# Reading a minibinder's interface with a halobacterial output domain

The target, a halobacterial output domain-containing protein from an unclassified Haladaptatus (possibly just one domain of it): MSQDSDGHGPILNEANHGDGRISETVIDAITEVVEDSSTEIEPLYESIDPDALEDLFDRRPGKDVPTRVEFRHEEFSIAVEENGRVVIYDAR

The starting minibinder, 66 residues long: PPPFRPKLLNLRVIMPGIDPRLTDVIITAILEDPDTVDIVIEEHASKLSEDDRDWLYDIAYRLVRN

The predicted pose of the binder on its target:
Amino acid sequence: MSQDSDGHGPILNEANHGDGRISETVIDAITEVVEDSSTEIEPLYESIDPDALEDLFDRRPGKDVPTRVEFRHEEFSIAVEENGRVVIYDAR
Amino acid sequence: PPPFRPKLLNLRVIMPGIDPRLTDVIITAILEDPDTVDIVIEEHASKLSEDDRDWLYDIAYRLVRN
């Protein structure tokens, strides 16, 4: 497995959370990856508070949101972007 | 103290107008010792706008609150 820039491996999945919950979109995207294999995955809350993740991107008057948040979850690196994009990277 | 605090491994946050290396330093320090939130943010206050400081306080209380 080659490892490139920023410590990320290849993209395993992408999604957009739209008007839905970010944490649910992240979980669904990981689940799609592991359903194609025998990989077990821990609940997201072991790596990040899912409610806090939602709150980071909650738009409010006078408040900026992050352009991008990245965090590690087991063998994955997860990115969530301001435009609603969710990316699952192989981070082995 | 709860045994299952999230580790927030490799957490990176990119904000408009803040150097990501600076946010990495501040957030890492807060995660290691949440009681120092005020101290850590104020140590870097000269590099932060008031809006940036408010945002970092909000991050600290949302991500590292009990």
């Amino acid at each position: 497995m080659s490892q490139d820039s920023d410590g990320h491996g290849p993209i395993l999945n992408e999604a957009n959370h739209g008007d839905g919950r970010i944490s649910e979109t992240v979980i669904d995207a990981i689940t799609e990856v592991v359903e194609d294999s025998s990989t077990e995955i821990e609940p997201l809350y072991e790596s990040i508070d899912p409610d806090a993740l939602e709150d980071l991107f909650d738009r409010r008057p006078g408040k900026d949101v992050p352009t991008r948040v990245e965090f590690r979850h087991e063998e994955f690196s997860i990115a969530v972007e301001e435009n609603g994009r969710v990316v699952i990277y192989d981070a082995r | 103290p709860p045994p299952f605090r999230p580790k927030l491994l490799n957490l990176r946050v990119i904000m408009p107008g803040i150097d990501p290396r600076l946010t990495d330093v501040i957030i890492t320090a807060i995660l290691e010792d949440p009681d120092t939130v005020d101290i850590v943010i104020e140590e870097h206050a000269s590099k932060l706008s008031e809006d940036d400081r408010d945002w970092l306080y909000d991050i600290a209380y949302r991500l590292v609150r009990n």

The site combines a target strand around T67 to R72, the loop leading into it, and a neighbouring surface bearing I48, A52, D55 and L56. The binder's first strand pairs with the target strand through backbone hydrogen bonds, while its helix lies against the neighbouring surface. All structures and outcomes here are computational predictions, not measurements. Each mutant is built on the current lead, initially the starting design, and compared with it.

## The paired strands

Basically, N10P/L11M leaves predicted binding about where it was. In a shifted pose, binder P10 makes a backbone hydrogen bond with target R72, and M11 reaches target I48. However, binder L9 and L8 give up the equivalent contacts, so gains and losses may cancel. The starting design stays.

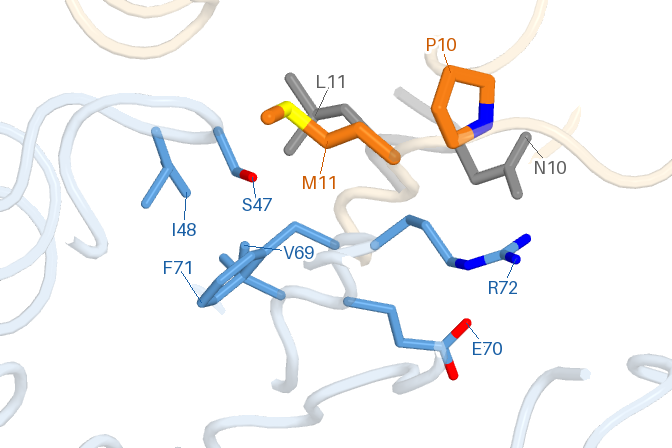
N10P/L11M near target I48 and R72, with old side chains gray, new ones orange and target residues blue. Dashes in these pictures mark polar contacts in a single prediction; a bond that most other predictions lack is treated as absent in the text.

The sequence containing L8I/V13I is predicted to bind more tightly. Binder position 8 still touches target I48. At position 13, isoleucine keeps valine's contacts with target P66 and V69 and adds L56, suggesting that the extra carbon fills hydrophobic space. Both swaps are carried forward.

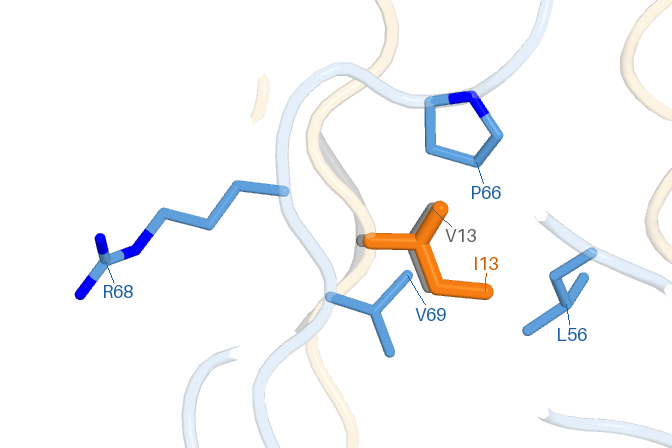
V13I among target L56, P66 and V69.

Were the binder to take on I14W/I30T, the expected result would be a large improvement in binding. Binder W14 keeps the backbone bonds to target T67 and R68, and its broad ring rests against E70 as well as R68. Position 30, on the binder's second strand, makes no lasting contact before or after. The pose also shifts, bringing binder L11 onto target F71 and binder D51 into a salt bridge with target R59. Neither swap can be credited alone, and both enter the current lead.

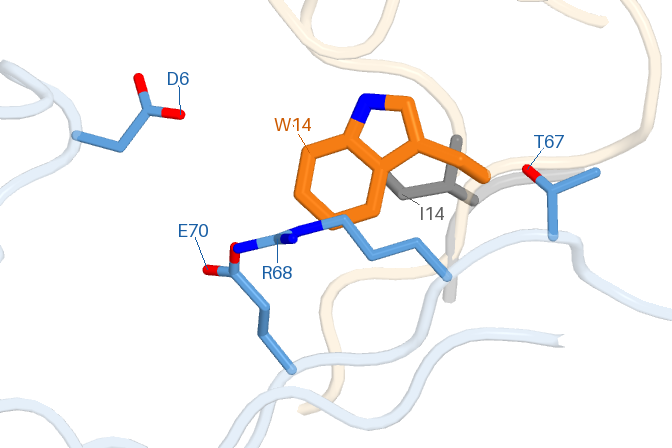
I14W beside target T67, R68 and E70.

## The strand ends and loops

The predicted change in binding for K7Y/P16E/P20A is a decrease. Binder Y7 trades lysine's hydrogen bond to the target E46 backbone for packing against S47 and I48. In the binder's loop, E16 bonds to the target V65 backbone but loses proline's contacts with D64 and T67, while position 20 stays off the interface. Salt bridges to target E70 and R59 also disappear, which may outweigh the gains.

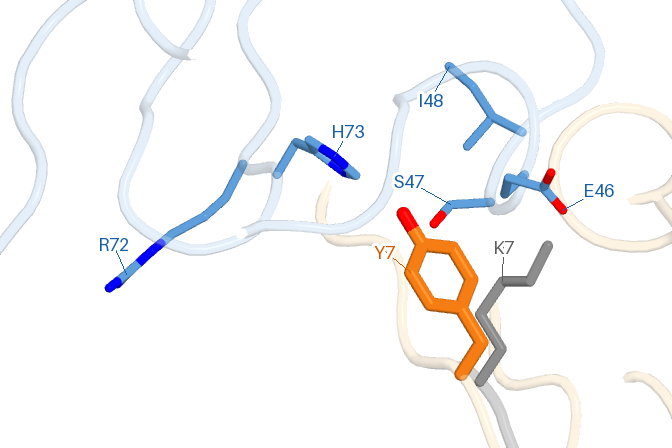
K7Y near target E46, S47 and I48.

Basically, W14I/P20G moves predicted binding neither up nor down, so the current lead keeps W14. Isoleucine preserves the backbone bonds and packing with target R68, losing the ring's contact with E70. Binder G20 remains out of contact. This cautions against attributing the earlier large gain to tryptophan alone.

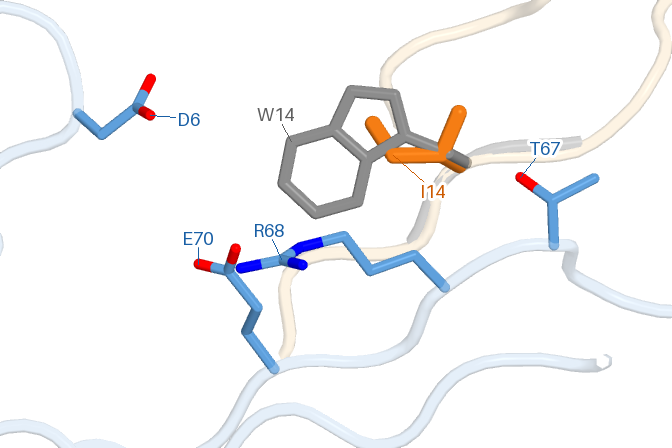
W14I beside target T67, R68 and E70.

## The helix and its surroundings

The sequence containing H44Y/A60V is predicted to bind far more loosely. Neither the binder's loop position 44 nor its helix position 60 holds a target contact, before or after. The pose shifts, and contacts with target F71, E70 and R59 are lost. Larger side chains might disturb the binder's own packing, but the contacts do not establish a cause.

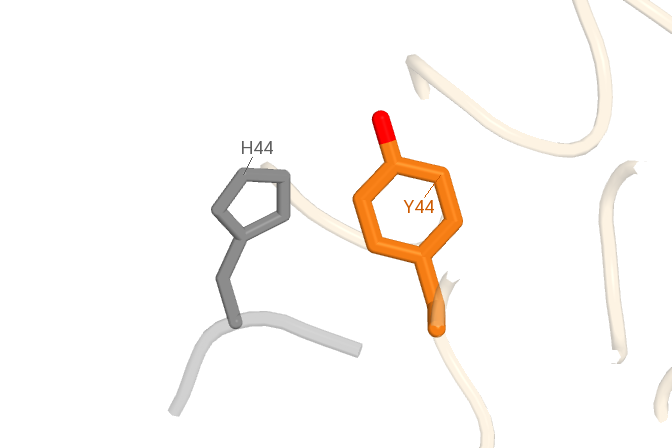
H44Y, with the old binder laid onto the new pose and no target residue near enough to draw.

Were the binder to take on W14Y/I59R/L63G, a large loss of binding would be expected. No reliable bound arrangement emerges. In the current lead, helix residue I59 sits against target D55 and L56, and L63 against target I48, A52 and L53. Adding a charge and removing a side chain plausibly spoils this mostly hydrophobic patch, though the smaller ring at binder position 14 may contribute.

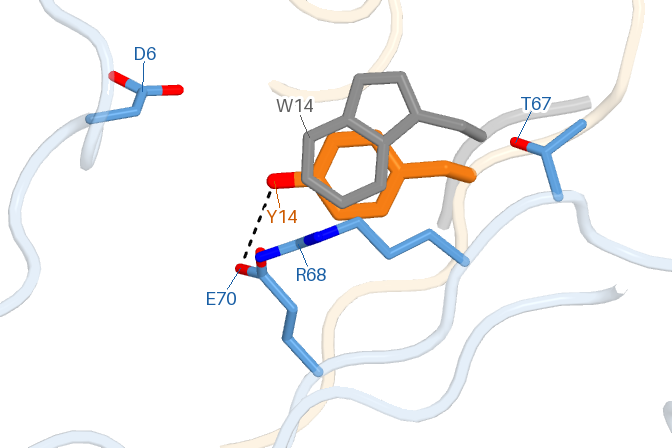
W14Y with target T67, R68 and E70.

For R62P/L63F, the computed change in binding is a decrease. Binder P62 loses arginine's salt bridge with target D55 and its packing against A52. Binder F63 lies against target E46, S47 and I48, leaving leucine's partners A52 and L53. Proline lacks a backbone NH and may distort the helix, while the ring may fit poorly where leucine sat.

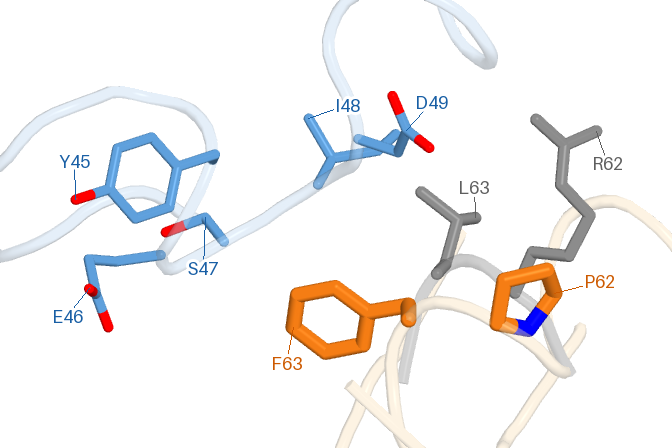
R62P/L63F near target E46, S47 and I48, with the old binder laid onto the new pose.

Basically, P16I/P20E/N66I pushes predicted binding downward. At the binder's tail, I66 exchanges a hydrogen bond to target Y45 for one to D49 and packs against I48 and A52. In the binder's loop, E20 makes no stable contact, and I16 only grazes target T67, where proline rested on both D64 and T67. Both mutants replacing P16 fare worse, hinting that its fit or rigidity helps, although neither isolates it.

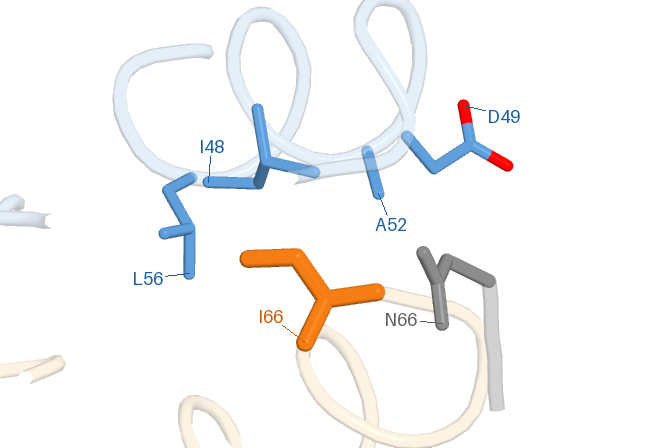
N66I near target I48, D49 and A52, with the old binder laid onto the new pose.

## The strand beside target I48

The sequence containing K7S/L9G is modelled as binding far more loosely. Binder S7 loses the hydrogen bond to target E46, and G9 loses the packing against target I48. Glycine also makes a strand more flexible, which could compound the damage.

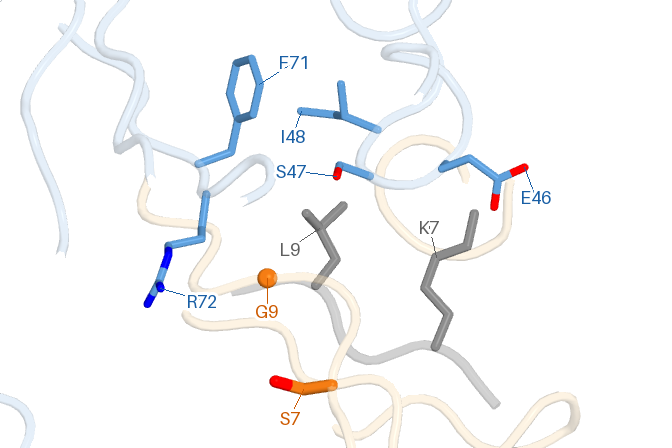
K7S/L9G near target E46, S47 and I48.

Were the binder to adopt R5S/L9Q, predicted binding would fall steeply. In the binder's opening loop, S5 loses arginine's salt bridge with target E42, while Q9 leaves target I48. Together with the previous mutant, this suggests that position 9 prefers a hydrophobic side chain, though each includes another swap.

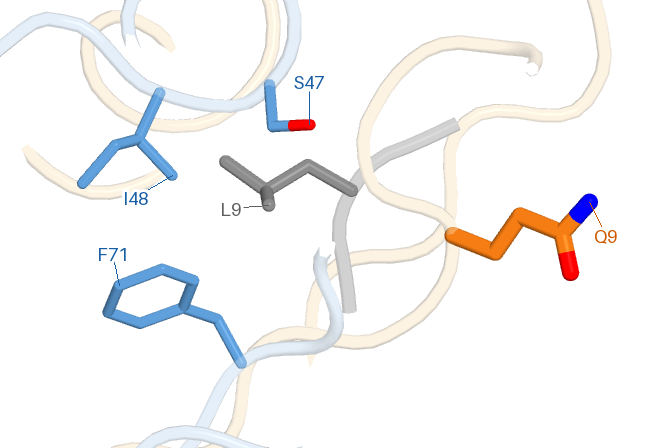
L9Q near target S47, I48 and F71.

## The central strand and the helix's acidic pair

The predicted change in binding for W14I/D52N is a large decrease. Binder I14 keeps the strand pairing but no longer touches target E70. On the helix, N52 replaces an unfavourable like-charge approach to target D64 with hydrogen bonds, yet forfeits the salt bridge to target R59. Neighbouring binder D51 also loses its bridges to target R59 and K63. Since W14I was tolerated alongside P20G, the missing charge is the likelier cause.

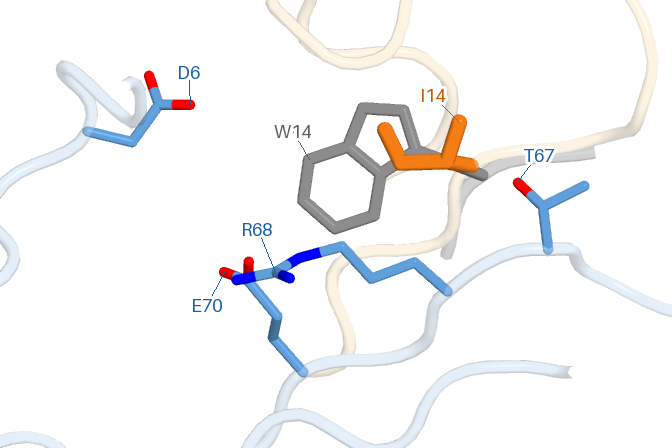
W14I with target D6, T67, R68 and E70.

Basically, N10E/L11N drives predicted binding sharply downward. The mutant cannot be placed on the target with confidence, so its contacts are unknown. In the current lead, N10 only brushes the target strand, while L11 rests against target F71. A polar residue at position 11 may undermine the strand's hydrophobic face, and E10 might be repelled by target E70.

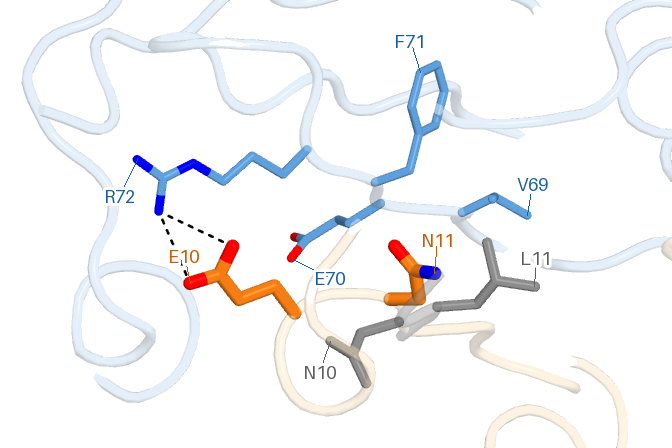
N10E/L11N with target E70, F71 and R72.

The sequence containing L9I/W14I/D52N is expected to bind more loosely. Binder I9 leaves target I48 and just skims S47, and I14 again loses the contact with target E70. Binder N52 hydrogen-bonds to target D64, while positions 51 and 52 both lose their bridges to target R59. The acidic pair is again implicated, though the contacts do not explain why the drop is smaller with L9I present.

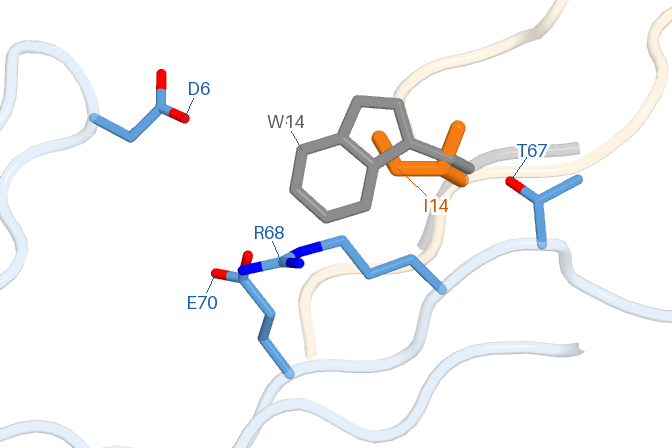
W14I alongside target T67, R68 and E70.

Were the binder to take on R12Y/I13W/D52Q, the predicted result would be a loss of binding. Binder Y12 keeps its backbone bond with target E70 but substitutes packing for the salt bridge. Binder W13 adds target L56 to its contacts, while nearby M15 loses target D64 and P66, and Q52 lets go of target R59. The added bulk apparently cannot repay the lost charge pairs and loop contacts.

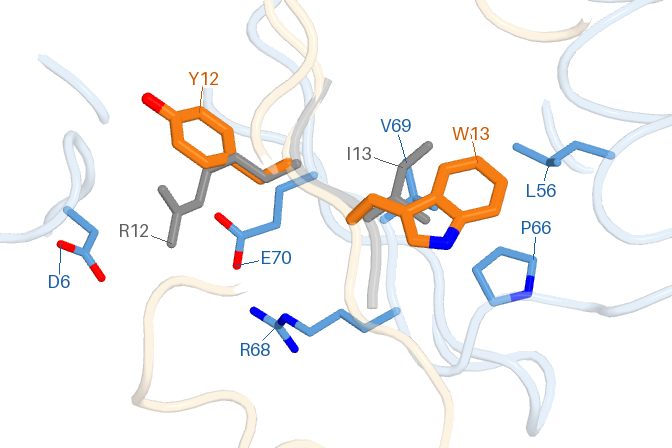
R12Y/I13W among target L56, P66, V69 and E70.

## The surface around target I48 and A52

For I13A/L63K, the computed change in binding is a large decrease. No dependable pose is found. Alanine shortens the strand side chain that met target P66 and V69, and lysine brings charge to the helix position facing target I48, A52 and L53. Both hydrophobic contacts probably suffer, but their shares cannot be separated.

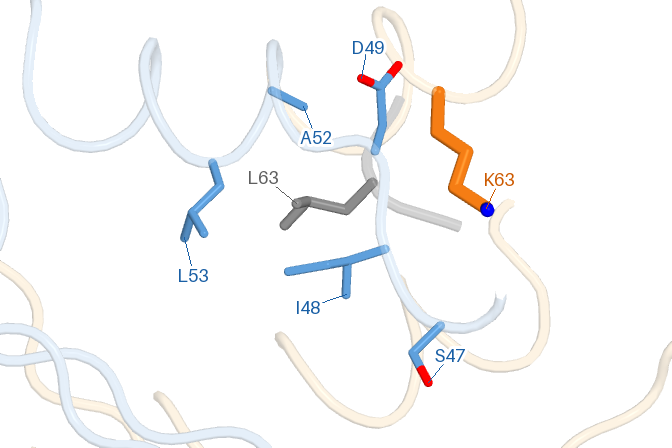
L63K near target I48, A52 and L53, with the mutant laid onto the earlier design's pose.

Basically, R5A/L9V leaves predicted binding about level, and neither swap is kept. Binder A5 loses the bridge to target E42, and V9 leaves target I48 for a glancing contact with S47. Those original contacts therefore look dispensable. Valine may be tolerated, unlike the glycine and glutamine tried here, because it is hydrophobic and suits a strand.

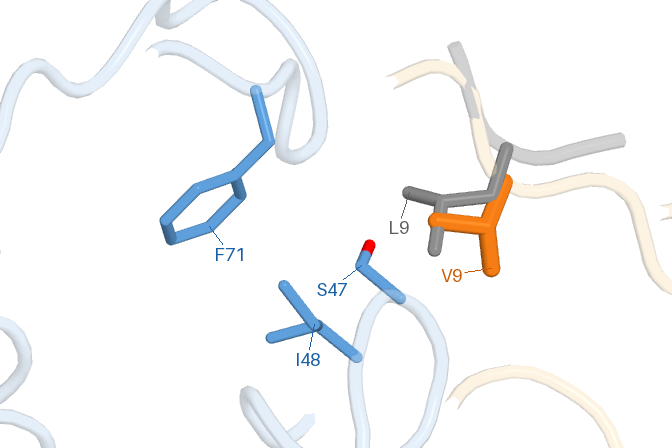
L9V near target S47, I48 and F71.

The sequence containing L9I/R62Y/L63M is predicted to bind more tightly, and it becomes the current lead. Binder I9 slips off target I48, and Y62 gives up the salt bridge with target D55, only brushing D49 and A52. Binder M63 packs against target I48, D49 and A52, without leucine's L53 contact or backbone bond to D49. Flexible methionine may suit this surface, but contacts are mostly lost and do not readily explain the gain.

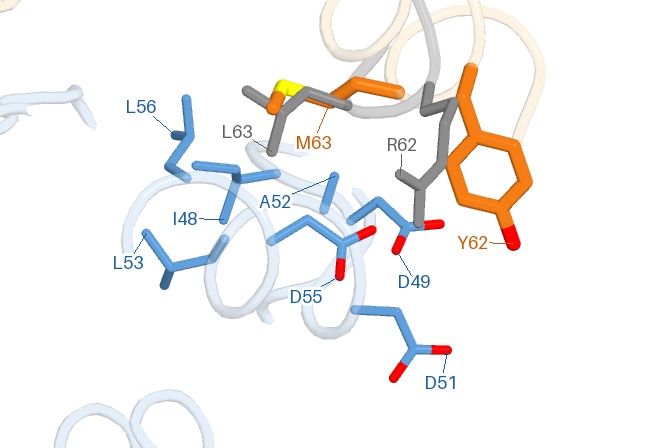
R62Y/L63M near target I48, D49, A52 and D55.

## The whole interface

The best design carries L8I/L9I/V13I/I14W/I30T/R62Y/L63M. Its interface is confidently modelled, and it is predicted to bind far better than the starting design.

Its sequence: PPPFRPKIINLRIWMPGIDPRLTDVIITATLEDPDTVDIVIEEHASKLSEDDRDWLYDIAYYMVRN

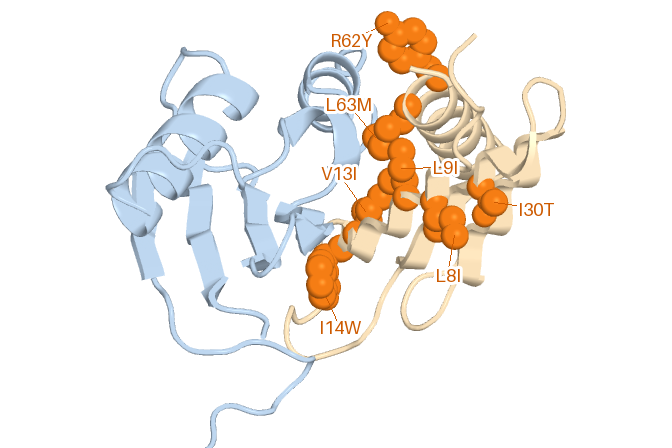
The final complex, with the target pale blue, the binder pale orange and side chains that differ from the start as orange spheres.

The predictions favor a binder whose residues 12 to 14 pair with the backbone of target T67, R68 and E70. In the best design, R12 also forms a salt bridge with target D6, and I13 supplies a medium-sized hydrophobic group against target P66 and V69. Binder W14 covers target R68 and E70, though isoleucine appears workable there, and M15 and P16 continue the packing along the target's loop.

On the helix, the predictions favor acidic D51 and D52 facing target R59, followed by hydrophobic W55, I59 and methionine or leucine at 63, which together cover target P66, L56, A52 and I48. Binder positions 9 and 11 seem best kept hydrophobic, even without close target contact.

Because the swaps come in groups, the warnings are inferences: avoid neutralising binder D52, putting charge at 59 or 63, stripping the side chains at 13 or 63, replacing P16, or introducing proline into the helix. Even swaps away from the contact surface can carry a large predicted cost.